Antibody Fv substitutions against a phage tail completion protein

The target was the tail completion protein of an uncultured Caudovirales phage, possibly a single domain of it: MSELPTVYEFSTNVADAKPPQPLPTGEYRATVRGIEPAVSKSSGNQMAVISYFVSPDQYPADYVDGNPEGTTSNFYLSLVDNPRNIWLLKQMCEMHGVVASKRINLTEFMGQDVVVSVSHEDYQGMPQARFRPVRAV

The starting Fv, numbered sequentially along each chain, was: VH: QVQLVESGGGLVQPGRSLRLSCAASGFTFSSYFMHWVRQVPGKGLEWVSGISVIRGATVYADFVKGRFTIARDNAKNSLFLQMNSLRAEDTALYYCAKESYLDDDPVSWFDVWGQGTTVTVSS VL: AIQMTQSPSSLSASVGDRVTITCRTSQTISRSLNWYQQKPGKAPKLLIYDASNLHSGVPSRFSGSGYGTDFTLTISSLQPEDFATYFCQQYYDFPLAFGQGTKVEIK

Predicted starting complex, target first:
Amino acid sequence: MSELPTVYEFSTNVADAKPPQPLPTGEYRATVRGIEPAVSKSSGNQMAVISYFVSPDQYPADYVDGNPEGTTSNFYLSLVDNPRNIWLLKQMCEMHGVVASKRINLTEFMGQDVVVSVSHEDYQGMPQARFRPVRAV
Amino acid sequence: QVQLVESGGGLVQPGRSLRLSCAASGFTFSSYFMHWVRQVPGKGLEWVSGISVIRGATVYADFVKGRFTIARDNAKNSLFLQMNSLRAEDTALYYCAKESYLDDDPVSWFDVWGQGTTVTVSS
Amino acid sequence: AIQMTQSPSSLSASVGDRVTITCRTSQTISRSLNWYQQKPGKAPKLLIYDASNLHSGVPSRFSGSGYGTDFTLTISSLQPEDFATYFCQQYYDFPLAFGQGTKVEIK
């Protein structure tokens, strides 16, 4: 027990450690890699969770800390049946090439490409990238 | 510090045009639904128009359809209102307003307003 | 368009009074109603969102209630800084709309 070392050496100075940096703000081409129905934990309202994927070949040259396999972020699409939300849902459907009608098949979103806007939001003292779809490719 | 600064107001004759501008700073402008709201002196607030994040889709109050055009330039963090065929009843203080929203529910409000720019339409 | 009617249009009250302002809509808007405060020469400020939720930094003497077509803003004990005009606003459907306002004046 007392034979274990009490001094450890690391490949970099621990005092220089930096938090992971999020995908820089800007516009990116994203692909829908997932869409699943869900229920809001706070309200119980119906929603869909859309997973957008941004490929690493789009990273800015100075974004060296990024995931080399790409970046995914979830977007929450409300499915609440009120007129304003239905108007927004129409914009989402048309942007993704999904037919906007009385019946909407969420699986038609899979594999569709859109342009997303990336912003940063503070989460527990750390910036996080947030994707929002803005237009068709 | 989130800030909105309107400009472009002034005195104009009926039938003429004005273009209002709103310069945004302190937030990612392209990620938010943006609005114009006006206040007639001695009266209440009137929603004029909005422009969404999604597709840049626009909506207008009935009283301004066909005369006003809302636009945004996300590269310049700027919102615009092109006002054509102005009438005396368009005289008001025009606010630029930023919408905030909850992620997982369709709940929104106007969280940041500018100080407004005055439009006076008079012979 | 959804019509928004506030009552009263104005009221006079003293510091410490309980103040109640109502907003009635021409059709159901569920909970999709916000309350704003506006002081002379200033832009409106959010007080209550989604009928009953207190916005960050707003004093707890403000409260909101209602569902459907009838909504209430209450100030439990009026303070000197509360003399202002109050607006309800619906976000249920386009066009968005505000009530005509309620002016709260010092007695």
């Amino acid at each position: 027990m007392s034979e274990l070392p009490t001094v450890y050496e690391f490949s970099t100075n621990v005092a220089d450690a930096k938090p992971p940096q999020p995908l820089p703000t800007g516009e990116y081409r994203a692909t829908v890699r997932g869409i699943e129905p869900a229920v809001s934990k706070s309200s119980g309202n119906q929603m869909a969770v859309i997973s957008y994927f941004v490929s690493p070949d789009q990273y800015p040259a100075d974004y060296v800390d990024g995931n080399p396999e790409g970046t995914t972020s979830n977007f929450y699409l409300s499915l609440v049946d009120n007129p304003r939300n239905i108007w927004l849902l129409k914009q989402m459907c048309e942007m993704h090439g999904v037919v906007a009608s009385k019946r909407i098949n969420l699986t038609e979103f899979m594999g569709q490409d859109v342009v997303v806007s990336v912003s940063h939001e503070d989460y527990q003292g750390m910036p996080q990238a947030r994707f929002r779809p803005v237009r068709a490719v | 510090q989130v800030q909105l600064v309107e400009s472009g107001g002034g005195l104009v004759q009926p039938g003429r045009s004005l273009r209002l501008s709103c310069a945004a700073s302190g937030f990612t402008f392209s990620s938010y639904f943006m609005h114009w709201v006006r206040q007639v002196p001695g009266k209440g607030l009137e929603w004029v128009s909005g422009i969404s994040v999604i597709r840049g889709a626009t909506v207008y109050a009935d009283f301004v359809k066909g005369r006003f055009t809302i636009a945004r330039d996300n590269a310049k963090n700027s919102l615009f209102l092109q006002m054509n065929s102005l009438r005396a009843e368009d005289t008001a203080l025009y606010y630029c307003a930023k919408e905030s929203y909850l992620d997982d529910d369709p709940v929104s409000w106007f969280d940041v307003w500018g100080q407004g720019t005055t439009v006076t339409v008079s012979s | 368009a959804i019509q928004m009617t506030q009552s009263p249009s104005s009221l006079s009250a003293s510091v410490g009074d309980r103040v109640t302002i109502t907003c009635r809509t021409s059709q159901t808007i569920s909970r999709s109603l916000n309350w704003y405060q506006q002081k002379p020469g200033k832009a409106p400020k959010l007080l209550i969102y989604d009928a009953s939720n207190l916005h960050s930094g707003v004093p707890s003497r403000f409260s909101g209630s209602g569902y459907g077509t009838d909504f209430t803003l209450t100030i439990s004990s009026l303070q000197p800084e509360d003399f202002a005009t109050y607006f309800c606003q619906q976000y249920y459907d386009f066009p968005l709309a505000f009530g005509q306002g309620t002016k709260v004046e010092i007695k």

Every structure and effect on binding described here was computed, not measured.

Heavy p.Thr28His + p.Thr58Ile + p.Ser108Glu was predicted to bind better than the starting Fv and became the baseline. In CDR-H1, His28 kept threonine's contact with target Ser119, reached Thr25 and hydrogen-bonded to Ser117. In CDR-H3, Glu108 turned a hydrogen bond with target Arg84 into a salt bridge, while position 58 still only grazed Trp87. No single substitution could be credited.

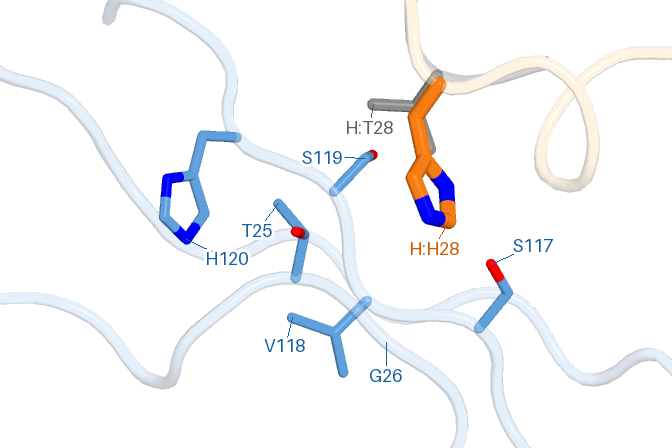
Heavy p.Thr28His near target Thr25, Ser117 and Ser119, with the old side chain gray, the new one orange and target residues blue. The close-ups each come from a single predicted structure, whose polar contacts are dashed; the text counts only contacts that most of the models share.

Heavy p.Val53Gln improved predicted binding and was carried forward. In CDR-H2, valine had rested against target Arg132 and Val134, whereas glutamine kept only Val134. The contacts did not explain the gain, although a polar side chain may suit the neighborhood of an arginine better.

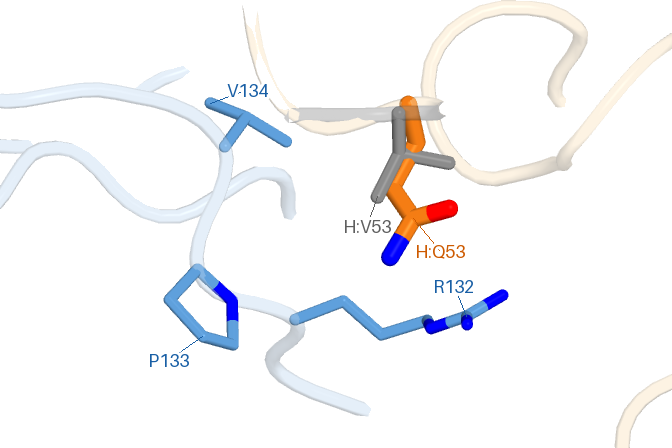
Heavy p.Val53Gln beside target Arg132, Pro133 and Val134.

Heavy p.Arg55Gly was predicted to bind far worse. Arg55 had lain against target Arg135, despite their like charges, and formed a main-chain hydrogen bond with Val134. Glycine held neither contact, and its CDR-H2 neighbors lost packing too. Its flexibility may have loosened the loop's pairing with the target strand.

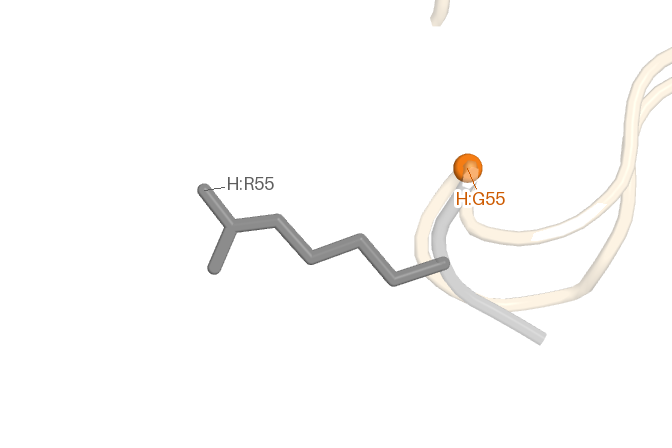
Heavy p.Arg55Gly, with the old binder laid onto the new pose and no target residue near enough to draw.

Heavy p.Ile54Gly was also a much poorer predicted binder. Isoleucine had packed against Gln91 and Met95 on the target helix, but glycine merely brushed Val134, and the main-chain bond from heavy Arg55 disappeared. The hydrophobic side chain probably anchored CDR-H2.

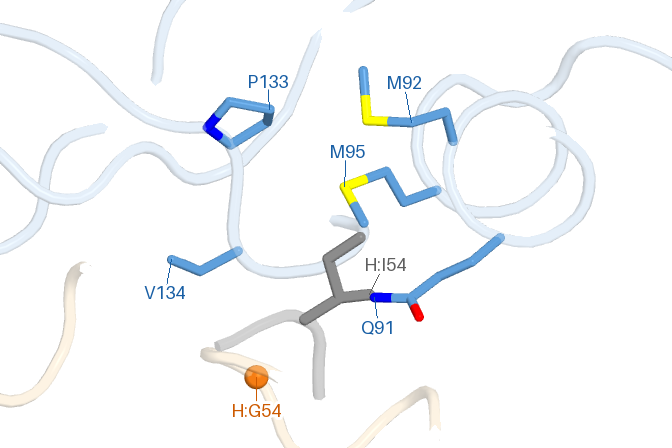
Heavy p.Ile54Gly near target Gln91, Met95 and Val134.

Heavy p.Phe33Arg + p.Asp104Asn with light p.Asp93Glu greatly reduced predicted binding. Heavy position 33 traded packing on target Trp87 for contact with Leu88 and put a positive charge near Arg84 and Arg132, a plausible source of repulsion. Heavy Asn104 stayed on target Tyr76 but lost a backbone hydrogen bond with Ser40, while light Glu93 still touched Pro83.

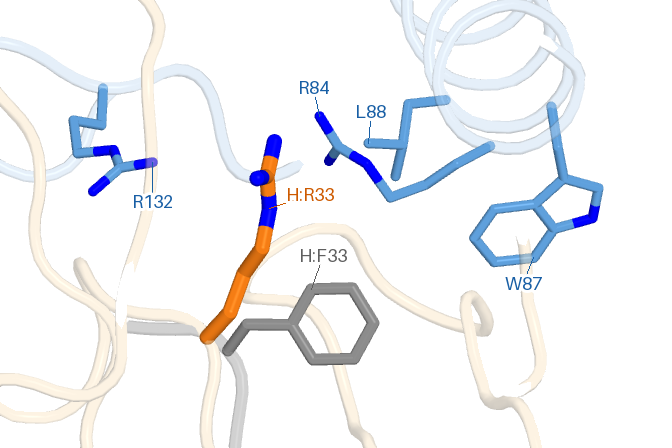
Heavy p.Phe33Arg among target Arg84, Trp87, Leu88 and Arg132.

Heavy p.Tyr101Asn with light p.Phe94Tyr + p.Leu96Ala was much less likely to bind, by the model. Heavy Tyr101 had covered target Phe75, Arg130 and Arg132, while asparagine hardly reached Arg132. In CDR-L3, Tyr94 retained packing on target Arg84 and Trp87 and added a hydrogen bond to Arg84, and Ala96 lost leucine's marginal contact there. The cost could not be divided among the substitutions.

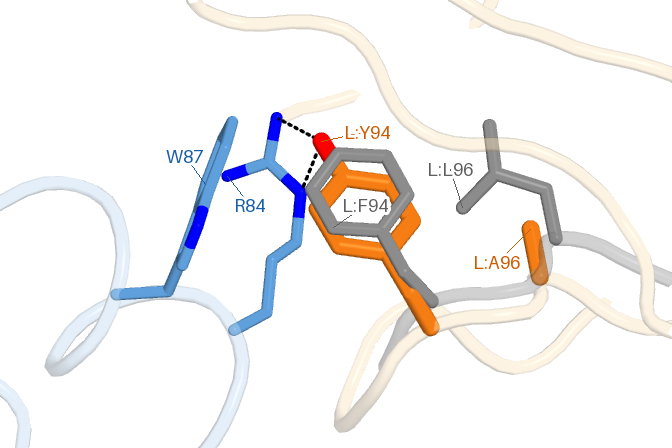
Light p.Phe94Tyr + p.Leu96Ala beside target Arg84 and Trp87.

Heavy p.His28Thr + p.Ile54Pro + p.Asp105Asn was predicted to impair binding severely. Thr28 gave up the hydrogen bond to target Ser117, whereas Asn105 preserved those to Ser42 and Ser43. Pro54 left the target helix for Val134, and heavy Arg55 again lost its main-chain bond. The resemblance to the Gly54 mutant made proline the likeliest cause.

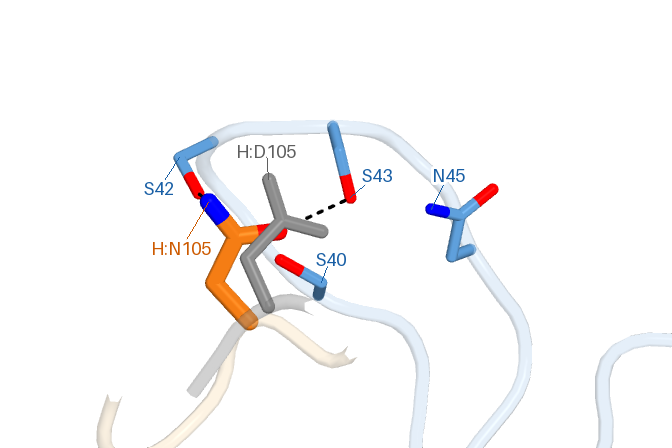
Heavy p.Asp105Asn by target Ser40, Ser42, Ser43 and Asn45.

Heavy p.Tyr32Trp + p.Ile54Tyr + p.Tyr101Leu was predicted to bind worse. Tyr54 kept target Gln91 and Met95 and added Leu88, Met92 and Pro133. However, Trp32 lacked tyrosine's hydrogen bonds to target Glu121 and Arg130, packing against Arg132 instead, and Leu101 made no lasting contact. Those losses may have outweighed the broader coverage of the helix.

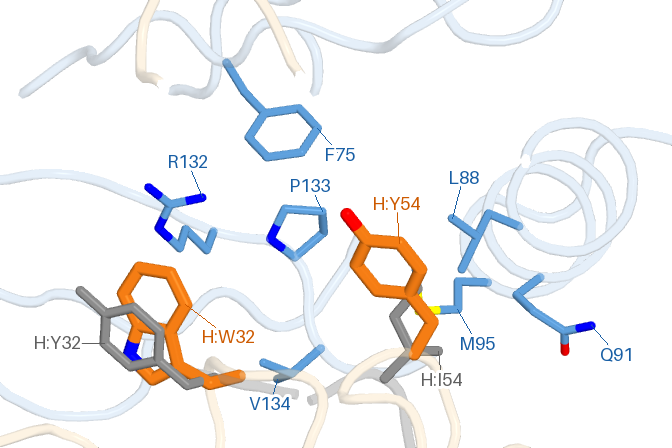
Heavy p.Ile54Tyr + p.Tyr32Trp with target Leu88, Gln91, Met95, Arg132 and Pro133.

For heavy p.Ala57Arg + p.Glu99Tyr + p.Asp104Asn, predicted binding was sharply reduced, and the complex could not be placed reliably. In the baseline, Ala57 had sat against target Trp87 and Gln91, Glu99 had formed a salt bridge with Arg84, and Asp104 had contacted Ser40 and Tyr76. Crowding at the helix and the loss of negative charge were possible causes, but the new contacts were unknown.

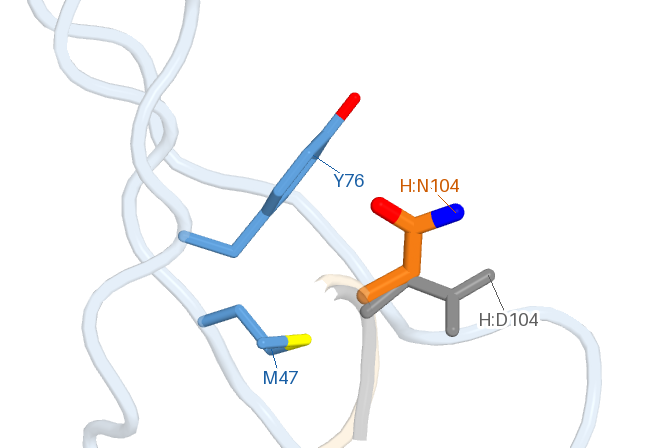
Heavy p.Asp104Asn with target Met47 and Tyr76.

Heavy p.Ile54Tyr + p.Tyr101Phe + p.Pro106Phe was a poorer predicted binder. Tyr54 again spread across the target helix, and Phe106 replaced proline's contacts at Asn45 and Ser78 with a patch spanning Met47 and Tyr76 to Ser78. Phe101 retained only target Arg132, and heavy Tyr32 lost its hydrogen bonds to Glu121 and Arg130. Added aromatic packing apparently did not compensate.

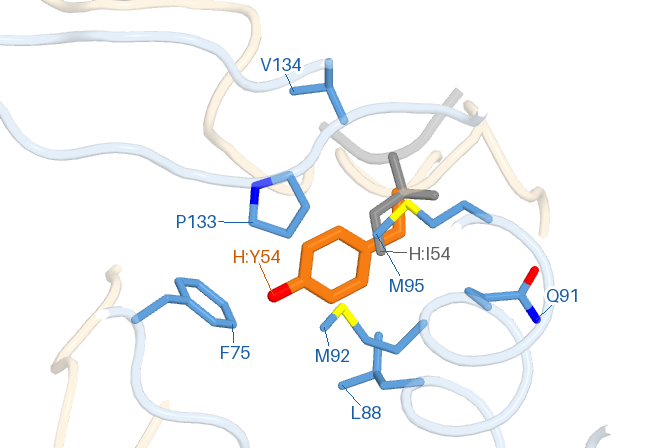
Heavy p.Ile54Tyr near target Leu88, Gln91, Met92, Met95 and Pro133.

Heavy p.Ile54Ala + p.Glu99Pro + p.Pro106Ile was predicted to bind much worse. Ala54 left the target helix for Arg135, Pro99 gave up the Arg84 salt bridge, and Ile106 shifted toward Val80, Arg84 and Asn85. Heavy Tyr32 lost its hydrogen bonds as well, suggesting a disturbance across several loops.

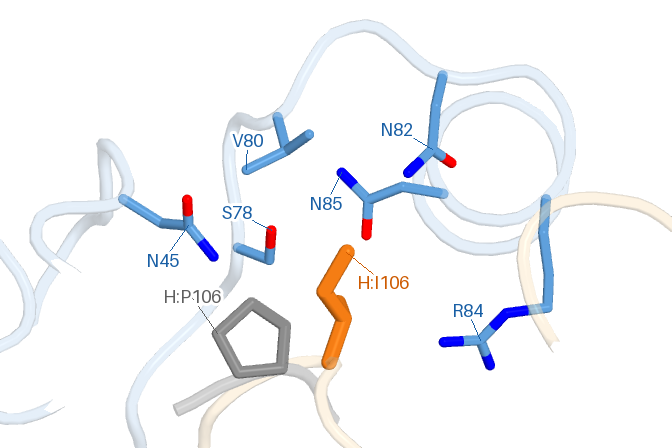
Heavy p.Pro106Ile near target Ser78, Val80, Arg84 and Asn85.

With heavy p.His28Phe, predicted binding was essentially unchanged, and the baseline stayed. Phenylalanine gave up the hydrogen bond to target Ser117 but lay across Thr25, Gly26, Val118 and Ser119, seemingly an even exchange.

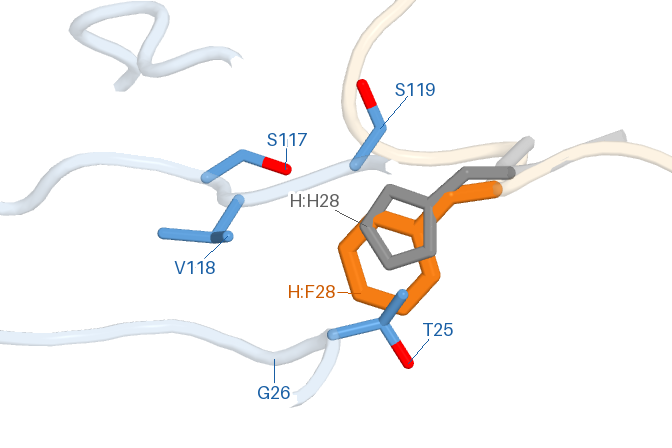
Heavy p.His28Phe against target Thr25, Gly26, Val118 and Ser119.

Heavy p.His28Thr + p.Asp103Pro with light p.Ser30Asp was predicted to improve binding and became the baseline. Thr28 kept target Ser119 but not Ser117. Pro103 only skimmed target Tyr76 and Arg130, losing aspartate's salt bridge to the latter, and light position 30 had no stable contact before or after. Heavy Tyr101 gained a hydrogen bond to target Arg132, and heavy Pro106 reached Tyr76. Proline may have stiffened CDR-H3 usefully, but its effect was not isolated.

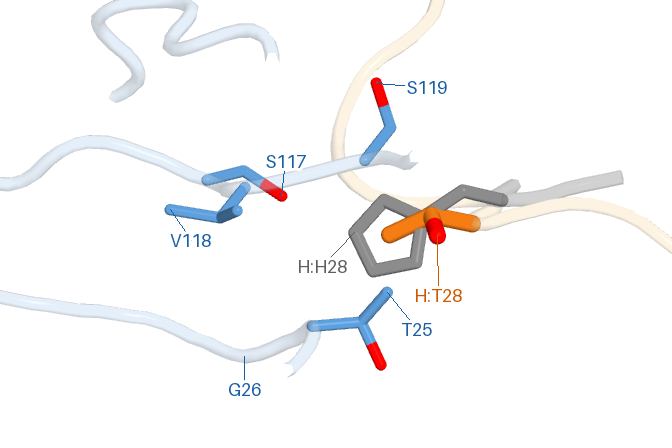
Heavy p.His28Thr beside target Ser117 and Ser119.

Heavy p.Glu108Ser was a better predicted binder and was kept. Restoring serine exchanged the salt bridge with target Arg84 for a hydrogen bond, while heavy Tyr32 gained hydrogen bonds to Ser119 and Arg132. The smaller side chain may have let the Fv settle more favorably. Glu108 had arrived in an improved mutant, yet in this background it was a predicted liability.

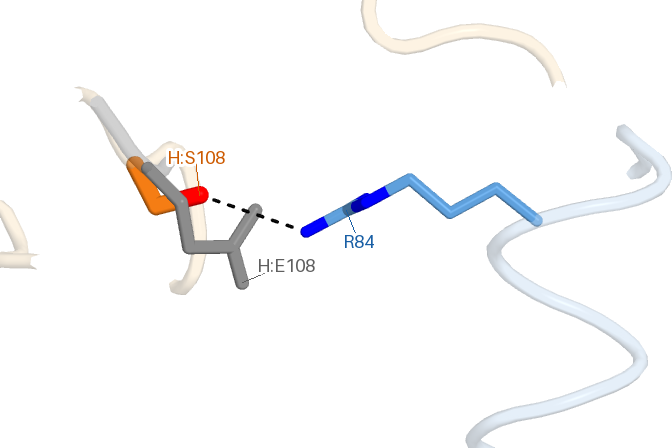
Heavy p.Glu108Ser next to target Arg84.

Heavy p.Pro106His reduced predicted binding. Proline had nestled against target Met47, Tyr76 and Ser78, whereas histidine moved to Val80 and made a backbone hydrogen bond with Arg84. Heavy Tyr32 also lost its hold on target Ser119. Proline probably offered both a compact fit and a suitable loop shape.

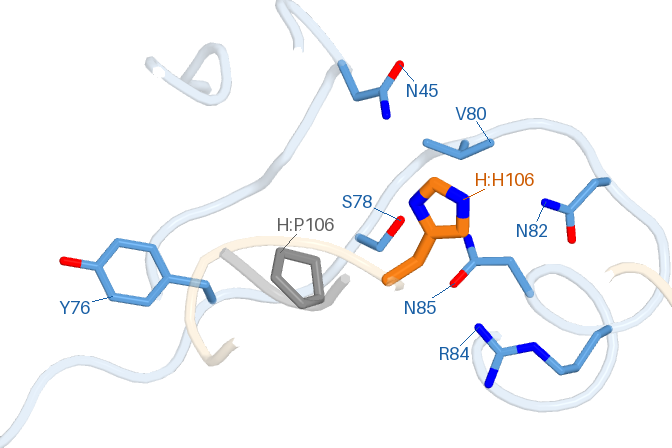
Heavy p.Pro106His near target Tyr76, Ser78, Val80 and Arg84.

Heavy p.Tyr101Asn left predicted binding about the same and was not adopted. A hydrogen bond to target Arg132 replaced ring packing on that residue, so an aromatic was dispensable here. The earlier mutant containing Asn101 may therefore have suffered from its light-chain substitutions or its different background.

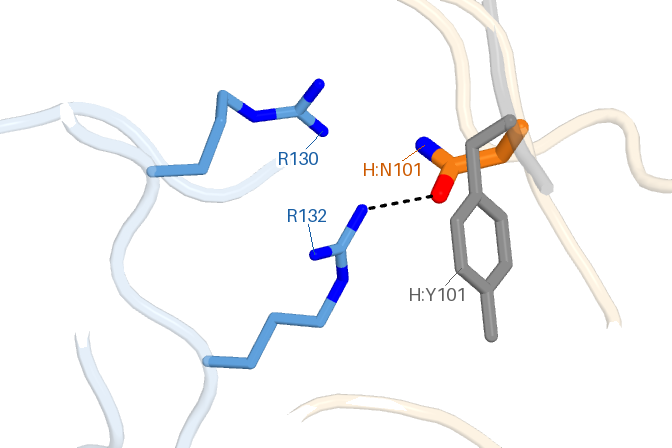
Heavy p.Tyr101Asn near target Arg130 and Arg132.

The best design carried heavy p.Val53Gln + p.Thr58Ile + p.Asp103Pro with light p.Ser30Asp. It was predicted to bind far better than the starting Fv, with a confidently modelled interface: VH: QVQLVESGGGLVQPGRSLRLSCAASGFTFSSYFMHWVRQVPGKGLEWVSGISQIRGAIVYADFVKGRFTIARDNAKNSLFLQMNSLRAEDTALYYCAKESYLPDDPVSWFDVWGQGTTVTVSS VL: AIQMTQSPSSLSASVGDRVTITCRTSQTIDRSLNWYQQKPGKAPKLLIYDASNLHSGVPSRFSGSGYGTDFTLTISSLQPEDFATYFCQQYYDFPLAFGQGTKVEIK

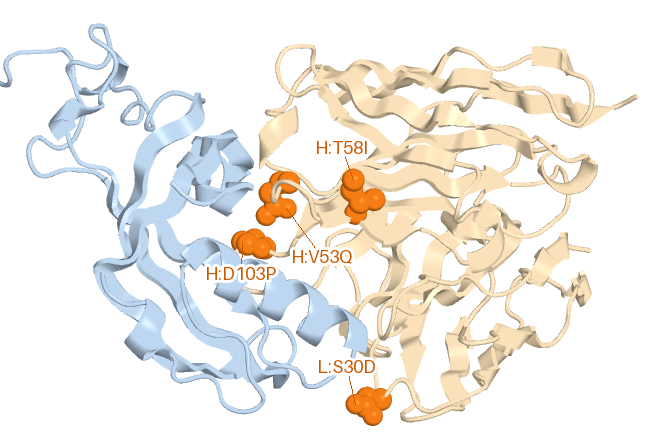
The final complex, with the target pale blue, the binder pale orange and side chains differing from the start as orange spheres.

Overall, the predictions favored hydrophobic cover for the target helix, with heavy Ile54 on Gln91, Met92 and Met95, and heavy Phe33, Ala57 and Val59 plus light Phe94 around Trp87. At target Val134, they favored polar heavy Gln53 alongside Arg55 and its main-chain pairing. Target Arg84 was better served by small, neutral heavy Ser108 than by glutamate, with light Tyr91, Tyr92 and Phe94 also in contact.

Elsewhere, the best model used hydrogen bonds from heavy Tyr32 to target Ser119, Glu121 and Arg132, and from heavy Asp104 and Asp105 to the serines at target positions 40, 42 and 43. Compact heavy Pro106 suited the Met47, Tyr76 and Ser78 patch, while heavy positions 28 and 101 tolerated some variety.

The clearest things to avoid were glycine at heavy 54 or 55 and histidine at heavy 106. Alanine or proline at heavy 54, arginine at heavy 33 or 57, and replacing heavy Glu99 were disfavored too, though tested only in combinations. Extra packing or another salt bridge did not by itself ensure better predicted binding.